# A helical minibinder on the surface of FlgN

The surface of the bacterial flagellar protein FlgN that this binder covers is built from helices lying side by side. Leucines, valines, alanines and phenylalanine form a long nonpolar strip, with glutamates and arginines among and around them. The binder is a 71-residue protein of three helices. Its first helix runs along the strip, and the other two add contacts of their own.

Target sequence: MSPEAHEFVRELGCLKIHIQRLEQKLRRNELSGIESEAAEVESTLVKLLRSQRMLPRIEQQQMRRRFVNIRQDALRTLEISRRILDESVKATVELIENIEASCNYDGRRGGHSVIIDRKA

Starting binder sequence: MKEEINKREAILLRLMAAWIAFQIGSEDVYEYLRGKVDKAVASGDPEELIELFEEFAKIAEEYEKRMEEEA

The two are predicted to dock like this:
């Protein structure tokens, strides 16, 4: 096995660990630290992407079998992340719509003074 | 508040972009998808984040189907 393939296998192991940590934080709703773990997964994925280009096709096929095991963990984490993202975006849209409804005064000052004249 | 939410959405979308690119095996795909995330974040418009989330989810789902059919 080439030195590139050894490094690829090592990085796959790191990816699995990072994905498992991210999944645990998402499941426990431990939102602090999610940014750090996601950055580690992203960084590791980019490293794997770059090193994958250096592998002979035979070794790439062998790595696909190892990748299948990690794929299930990654898909589960992406599904959880998708749900969290969807809920966060919906909440943000609802908040913006409520603010706009509250600021929609007819004929008061053309809109500018209402925004500036917020009573803090 | 809006910036805090956009940060988390942006990070998760970056993760989705990296995952999709790794599955396909293309750095060009990563740079393309990551650029879309950066643009959406810079806009400050949550609707752009919604559109991008749906686009990335569709891409990931279609690729997963293709892999299952090949297995």
């Amino acid at each position: 096995m080439s030195p590139e393939a050894h490094e690829f296998v090592r990085e796959l192991g790191c990816l699995k660990i990072h994905i498992q940590r991210l999944e645990q934080k998402l499941r426990r709703n431990e939102l602090s630290g999610i940014e750090s773990e996601a950055a580690e997964v992203e960084s590791t994925l980019v490293k794997l992407l770059r090193s994958q280009r250096m592998l002979p096709r035979i070794e790439q096929q062998q790595m696909r079998r190892r990748f299948v095991n990690i794929r299930q963990d990654a898909l589960r984490t992406l599904e959880i992340s998708r749900r969290i993202l969807d809920e966060s975006v919906k909440a943000t849209v609802e908040l913006i719509e409520n603010i706009e409804a509250s600021c929609n005064y007819d004929g008061r000052r053309g809109g500018h003074s209402v925004i500036i004249d917020r009573k803090a | 508040m809006k910036e805090e939410i956009n940060k988390r959405e942006a990070i998760l979308l970056r993760l989705m972009a990296a995952w999709i690119a790794f599955q396909i095996g293309s750095e060009d795909v990563y740079e393309y998808l990551r650029g879309k995330v950066d643009k959406a974040v810079a806009s400050g418009d949550p609707e752009e984040l919604i559109e991008l989330f749906e686009e990335f989810a569709k891409i990931a789902e279609e690729y997963e189907k293709r892999m299952e059919e090949e297995a």

All structures and binding outcomes described here are computed, not measured. Each step makes one or more replacements in the working design, meaning the best binder so far, and is judged against it. Replacements are carried forward only when the prediction improves.

## The two ends of the nonpolar strip

The first step changes the binder by R14M/F22P/E64D, and the predicted outcome is a decline in binding. In the starting design, binder R14 forms a salt bridge with target E42, binder F22 rests against target L45, L48 and F67, and binder E64 touches target L75. The variant cannot be placed reliably on the target, so its contacts are unknown. Proline removes an aromatic ring and tends to disrupt a helix, which makes it a plausible cause, but its effect cannot be separated from the other two.

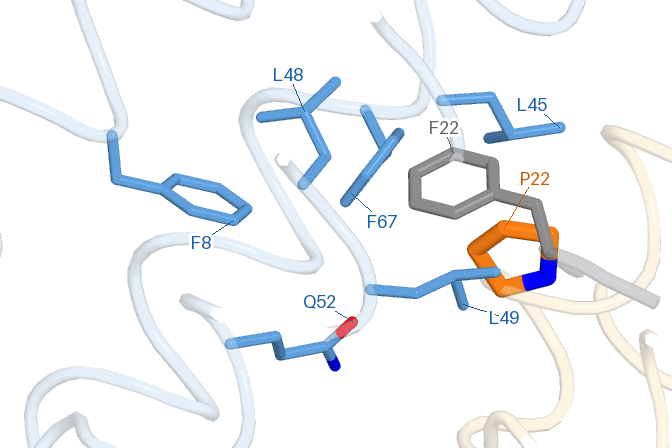
F22P is shown near target L45, L48 and F67, with the old side chain in gray, the new one in orange and the target's residues in blue. The close-ups each come from a single predicted structure, whose polar contacts are dashed; only those that persist from model to model count as bonds in the text.

The E9D variant is predicted to associate with the target about as readily as the working design. Binder E9 lies against target L85 and V89. The shorter aspartate keeps L85 and forms a hydrogen bond to target S88, while binder I5 loses target T92. The gain and the losses may offset each other, and the replacement is not kept.

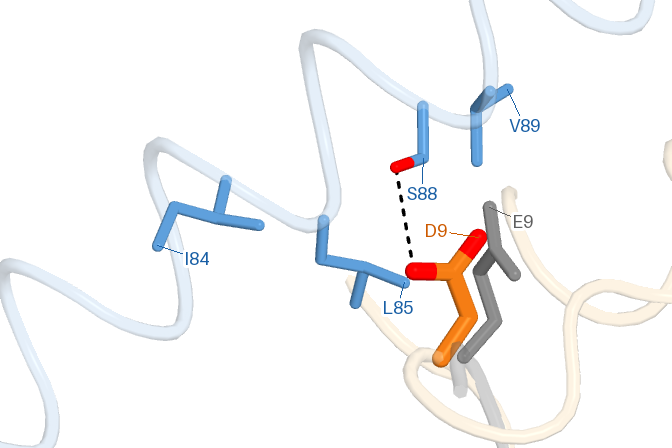
E9D is shown with target I84, L85, S88 and V89.

With L12I, the binder is likely on par with the working design in predicted affinity. Isoleucine keeps the leucine's contact with target L85 and adds target S81, while binder Q23 loses its contact with target F67. Either aliphatic shape seems acceptable in this setting, and leucine stays.

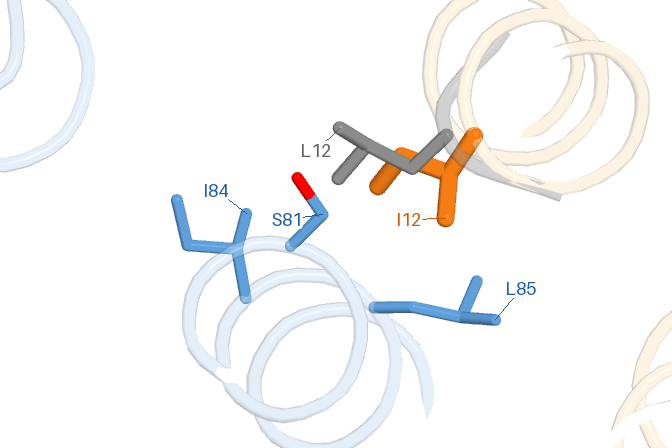
L12I is shown beside target S81, I84 and L85.

What E27D produces in the model is essentially unaltered binding. On the binder's second helix, E27 lies against target L49 and R50 and forms salt bridges with target R50 and R53. Aspartate gives up the packing but preserves both bridges, which suggests that the extra methylene of glutamate contributes little. The working design is unchanged.

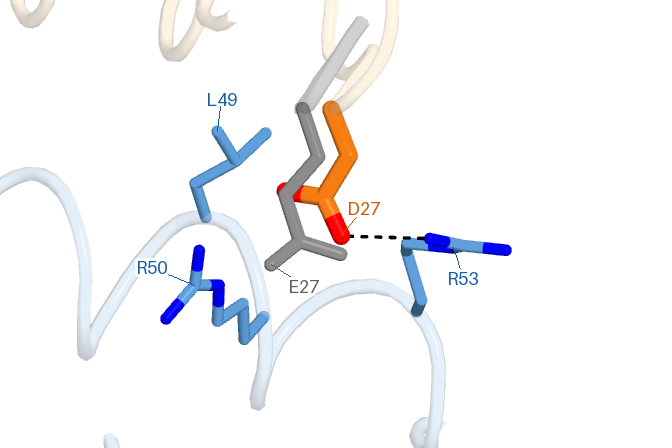
E27D is shown with target L49, R50 and R53.

The next replacement is A21D, and computed binding declines. Binder A21, on the first helix, only grazes target L49, and the variant has no dependable bound arrangement to compare with it. A charge beside a leucine, or the poorer helix-forming tendency of aspartate, could be responsible. Alanine is retained.

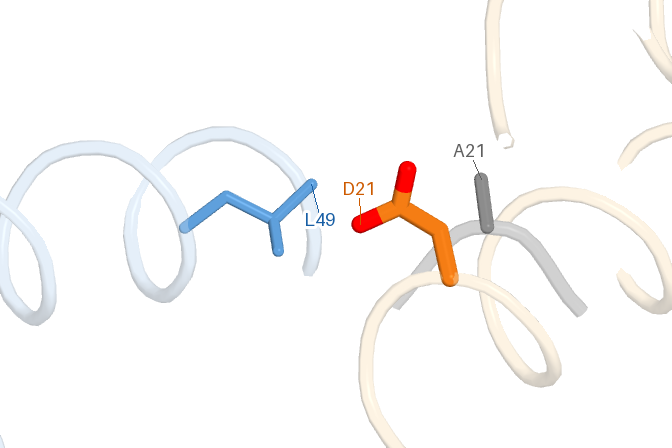
A21D is shown next to target L49.

## The middle of the strip, around target F67 and R71

The W19V variant is predicted to associate far more readily than the working design. Binder W19 spreads across target L45, F67, R71, A74 and L78. Valine keeps F67, R71 and A74, and the binder shifts on the target. Binder M16 now meets target A74 and L75, and binder R8 meets target I34, while the contacts of binder I5 with target T92, binder E9 with target V89 and binder M67 with target R71 disappear.

A reasonable inference is that the bulky indole holds the first helix out of a better position. A side chain can touch a great deal of surface and still hinder its neighbors. W19V enters the working design.

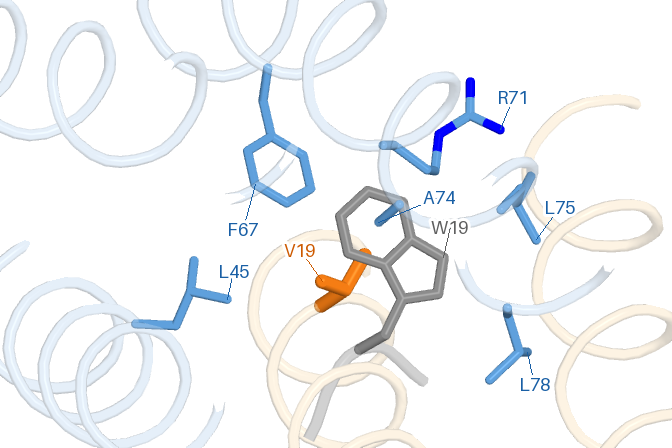
W19V is shown among target L45, F67, R71, A74, L75 and L78.

L15I makes what is expected to be a poorer binder than this new working design. Binder L15 sits against target A38 and V41. Isoleucine keeps both and adds target E42, but binder A18 and Y30 lose their packing against E42, and binder F22 loses target L45. Branching close to the backbone may disturb the fit of nearby side chains, and leucine stays.

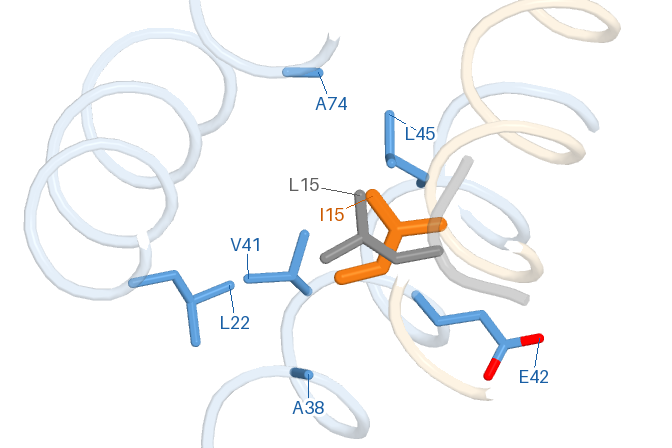
L15I is shown with target A38, V41, E42 and L45.

Q23D/I50L produces tighter predicted binding. Binder Q23 only brushes target R64, F67 and R71, whereas aspartate lies against F67 and forms a salt bridge with R71. On the third helix, binder L50 keeps the isoleucine's contacts with target L85 and D86 and extends to V89. Binder E64 loses its contact with target R71. Either the charge pair or the added nonpolar contact could account for the gain, and both replacements are carried forward.

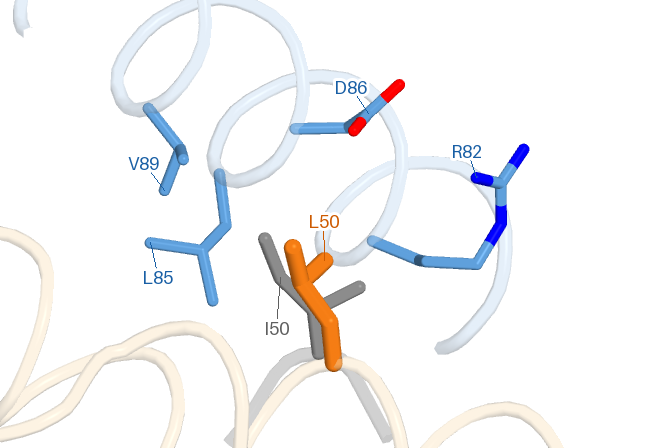
I50L is shown with target R82, L85, D86 and V89.

The binder is next changed by D23M/G25K, and the predicted outcome is a large decline. Methionine touches target R71 and L75 but gives up F67 and cannot form the salt bridge. Binder G25, in the loop after the first helix, has only slight contact with target L49 and Q52, and lysine settles against Q52. The binder shifts, parting its R8 from target I34. The lost charge pair and the lost flexibility of glycine are both possible causes, and neither replacement is kept.

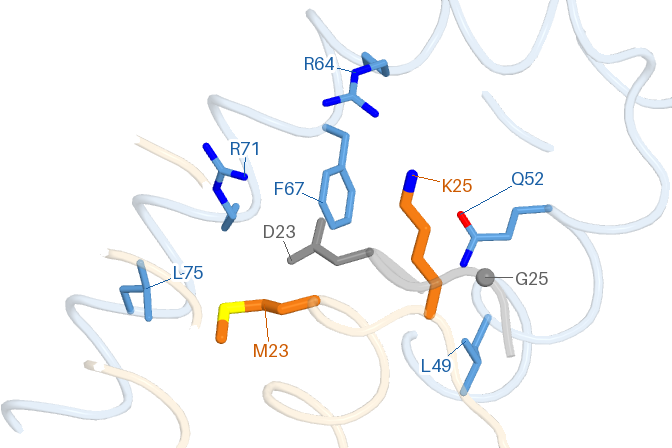
D23M and G25K are shown with target L49, Q52, F67, R71 and L75.

The D23Y/A57S variant is modelled as associating far less readily than the working design. Tyrosine lies against target R71 with neither the salt bridge nor the F67 contact. Binder position 57 stays marginal, near target L75 as alanine and near target R82 as serine. The binder shifts again, and its M16 loses target A74. This step and the previous one both remove the carboxylate, which points to its importance, although neither isolates it. The variant is set aside.

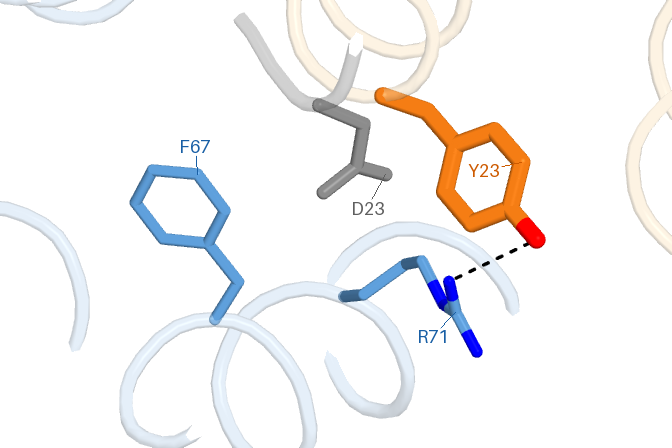
D23Y is shown beside target F67 and R71.

## The first helix and its flanking contacts

With E9N/L15I/F53G, predicted affinity is about level with the working design. Binder N9 keeps target L85 and adds a hydrogen bond to target S81, and binder I15 keeps target A38 and V41. Glycine removes the ring that binder F53 lays across target L78, S81 and R82. Meanwhile, binder L12 gains target T77 and L78, and binder I5 gains target I84. These first-helix contacts may compensate for the missing ring, but the replacements are not adopted.

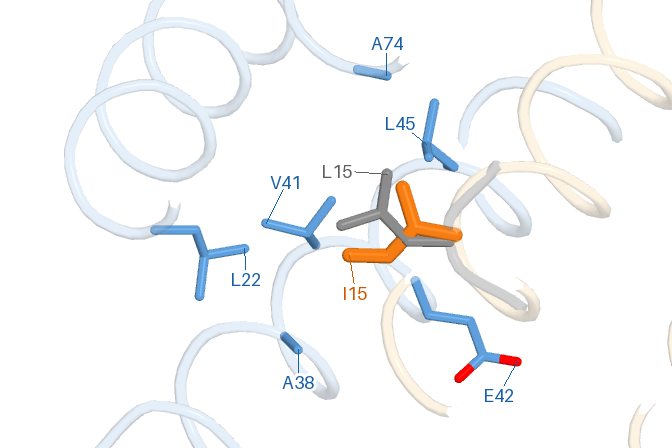
L15I, one replacement of this step, is shown with target L22, A38, V41 and E42.

What L15I produces alone, now in the design carrying D23 and L50, is weaker computed binding. Isoleucine again adds target E42 to A38 and V41, and binder A18 again loses E42. Binder I11 also loses target A39, although binder V19 gains target L45. Leucine is thus preferred in both direct comparisons and is retained. The accompanying replacements in the previous step apparently mask or relieve the cost of isoleucine.

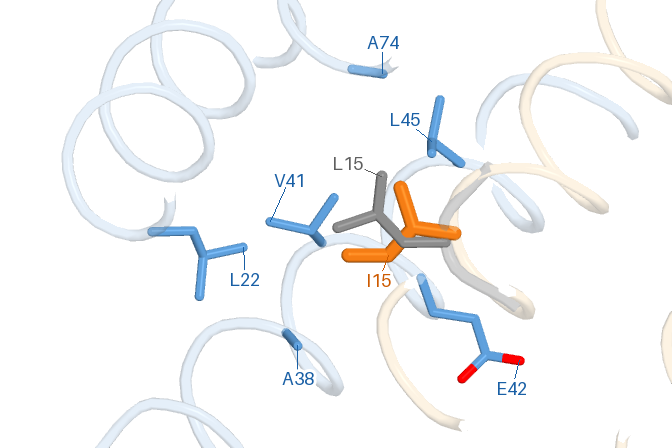
L15I is shown among target A38, V41, E42, L45 and A74.

The following step introduces K2L/E9L, with no appreciable change in predicted binding. Binder K2 has no stable partner, whereas leucine reaches target T92. Binder L9 rests on target L85 as the glutamate does. Contacts grow near the start of the helix, where binder I5 meets target S88 and V89, but farther along, binder M16 loses target A74 and binder V19 loses target R71. The interface seems merely redistributed, and the working design stands.

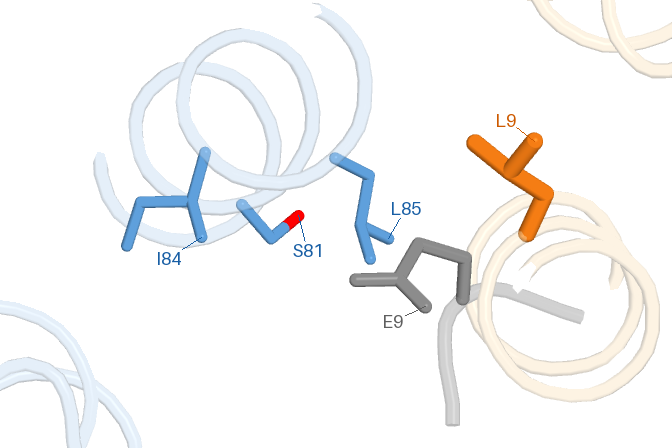
E9L is shown with target S81, I84 and L85.

The K7R/G25W/Y63W variant is expected to associate less readily than the working design. Binder R7 turns the lysine's contact with target E35 into a salt bridge. Binder W25 reaches much farther than glycine, forming a hydrogen bond to target Q52 and lying against target M63 and R64. Binder W63 loses the tyrosine's faint contact with target R64 and R71. The binder shifts, and its R8, I11 and L13 lose target I34, A39 and L78, respectively. The local gains may come at the expense of the first helix's fit, and none of the replacements is kept.

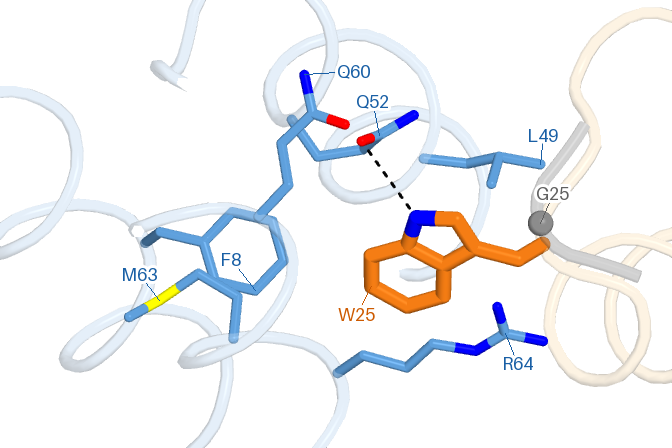
G25W is shown near target Q52, M63 and R64, with the old binder laid onto the new pose.

R14M/Y30F/L49R gives a far poorer predicted binder than the working design. Binder M14 loses the arginine's salt bridge to target E42. Binder F30 still lies against target E42 and V46 but lacks the hydroxyl that hydrogen-bonds to E42. On the third helix, binder L49 touches target L85, whereas arginine finds no lasting partner. Depriving a covered carboxylate of polar partners is probably costly, though the lost leucine contact may also matter. All three original residues stay.

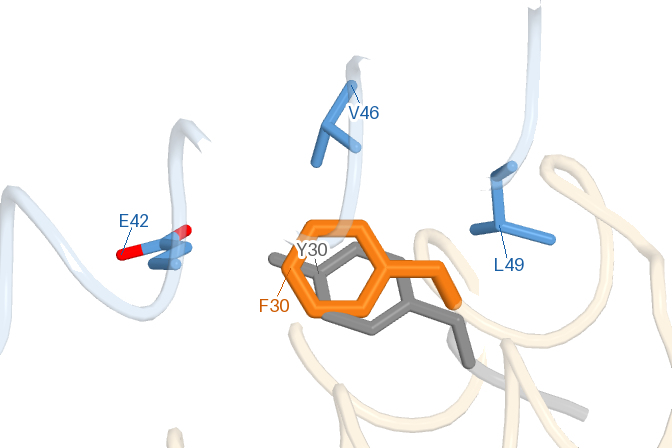
Y30F is shown with target E42, V46 and L49.

## The patches around target S81 and E42

What E9D/I11S/L12I produces is tighter modelled binding. Binder D9 keeps target L85 and adds a hydrogen bond to target S81. Binder I12 fits closely against target T77, L78 and S81, which leucine only skims. Binder S11 largely withdraws from the isoleucine's site on target E35, A38 and A39. Elsewhere, binder E64 regains target R71 and binder L13 loses target L78.

E9D and L12I are each neutral in the starting design, so the gain may reflect the shifted binding position, their combination or the serine. All three replacements join the working design.

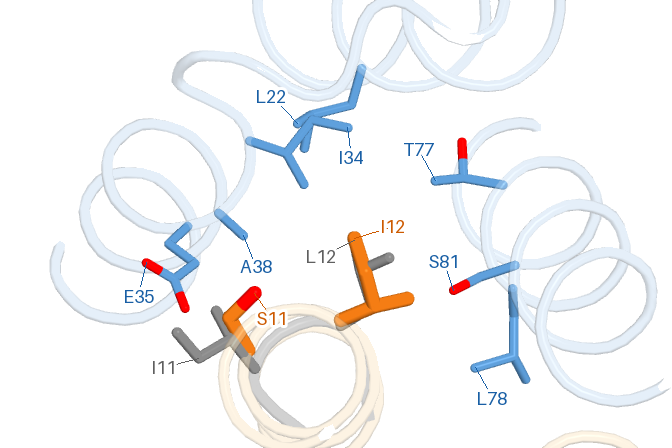
L12I and I11S are shown with target I34, E35, A38, T77, L78 and S81.

The binder then receives K2L/F53G, and predicted binding declines steeply. Leucine again reaches target T92, where lysine makes no steady contact. Binder F53 covers target L78, S81, R82 and L85, while glycine scarcely reaches L85. Binder I12 also loses target L78, and binder M16 loses target A74 and L75, despite new hydrogen bonds from binder R8 and D9.

Each replacement appears earlier in a neutral combination, so the cost seems to depend on context. One reading is that losing the ring is tolerable when binder position 12 takes up target L78, and damaging when that contact goes too. The variant is dropped.

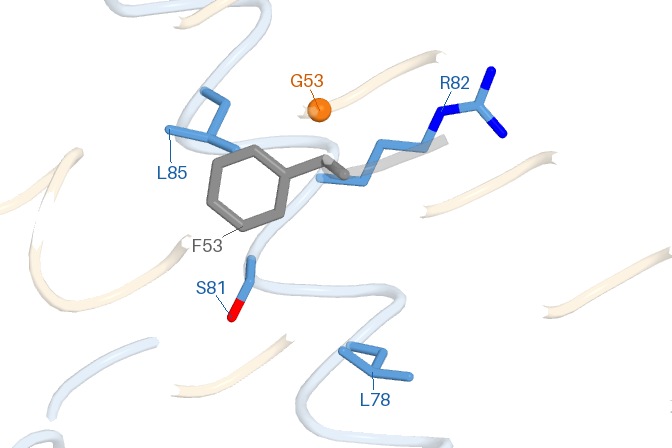
F53G is shown with target L78, S81, R82 and L85.

The M1S/R34K variant is predicted to associate more readily than the working design. Binder position 1 has no persistent target contact as either residue. Binder R34 forms a salt bridge with target E42, which lysine hardly reaches. Binder E64 exchanges its contact with target R71 for a hydrogen bond to target Q72, and binder F22 loses target L45. These contacts do not readily explain the gain. Both replacements are carried forward.

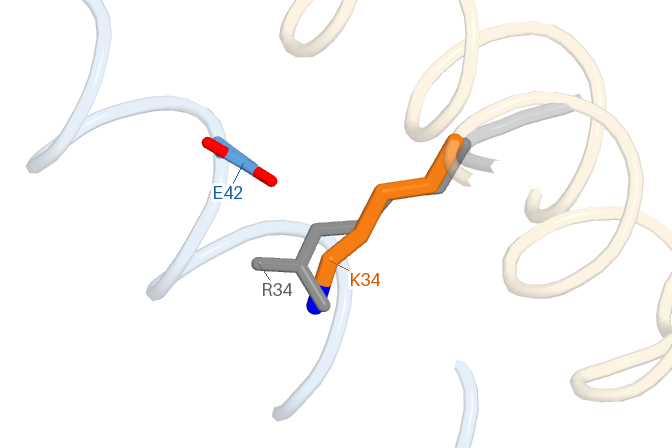
R34K is shown beside target E42.

## The interface as a whole

The best design overall carries M1S/E9D/I11S/L12I/W19V/Q23D/R34K/I50L. It is predicted to bind far better than the starting design, and its interface is modelled with confidence.

Final binder sequence: SKEEINKRDASILRLMAAVIAFDIGSEDVYEYLKGKVDKAVASGDPEELLELFEEFAKIAEEYEKRMEEEA

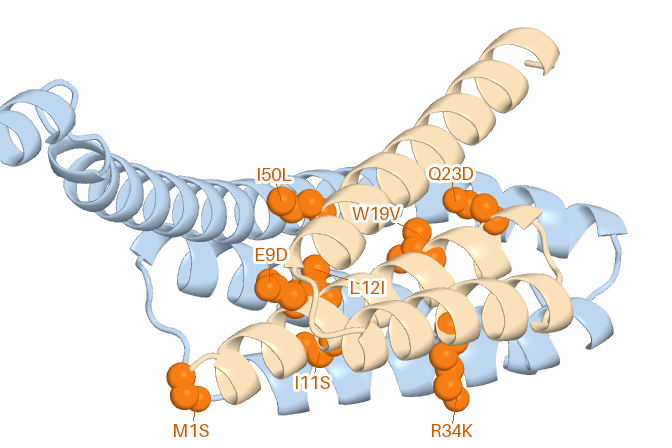
The whole final complex is shown with the target in pale blue, the binder in pale orange and the side chains that differ from the start as orange spheres.

The predictions favor a first helix that presents moderately sized nonpolar side chains to the middle of the FlgN strip. The clearest preferences are valine over tryptophan at binder position 19, against target F67 and R71, and leucine over isoleucine at binder position 15, against target A38 and V41. Binder I12 and M16 cover the target from A74 to S81. Aromatic rings fit toward the ends, with binder F22 near target L48 and F67, and binder F53 across target L78 to L85, supported by binder L49 and L50.

Around this core, the favored designs give the target's polar groups matching partners. Binder R14 and Y30 serve target E42, binder D23 pairs with target R71, an acid at binder position 27 pairs with target R50, and binder D9 hydrogen-bonds to target S81. Much of that evidence comes from combined replacements, and not every charge pair is needed, since the best design does without the one from binder R34.

The predictions argue against tryptophan at binder position 19 and aspartate at 21. With less certainty about the individual cause, they also disfavor proline at 22, large side chains in place of the loop glycine at 25, and removal of the acid at 23, the ring at 53 or the polar groups at 14 and 30. An added contact appears most useful when it leaves the first helix well seated along the strip.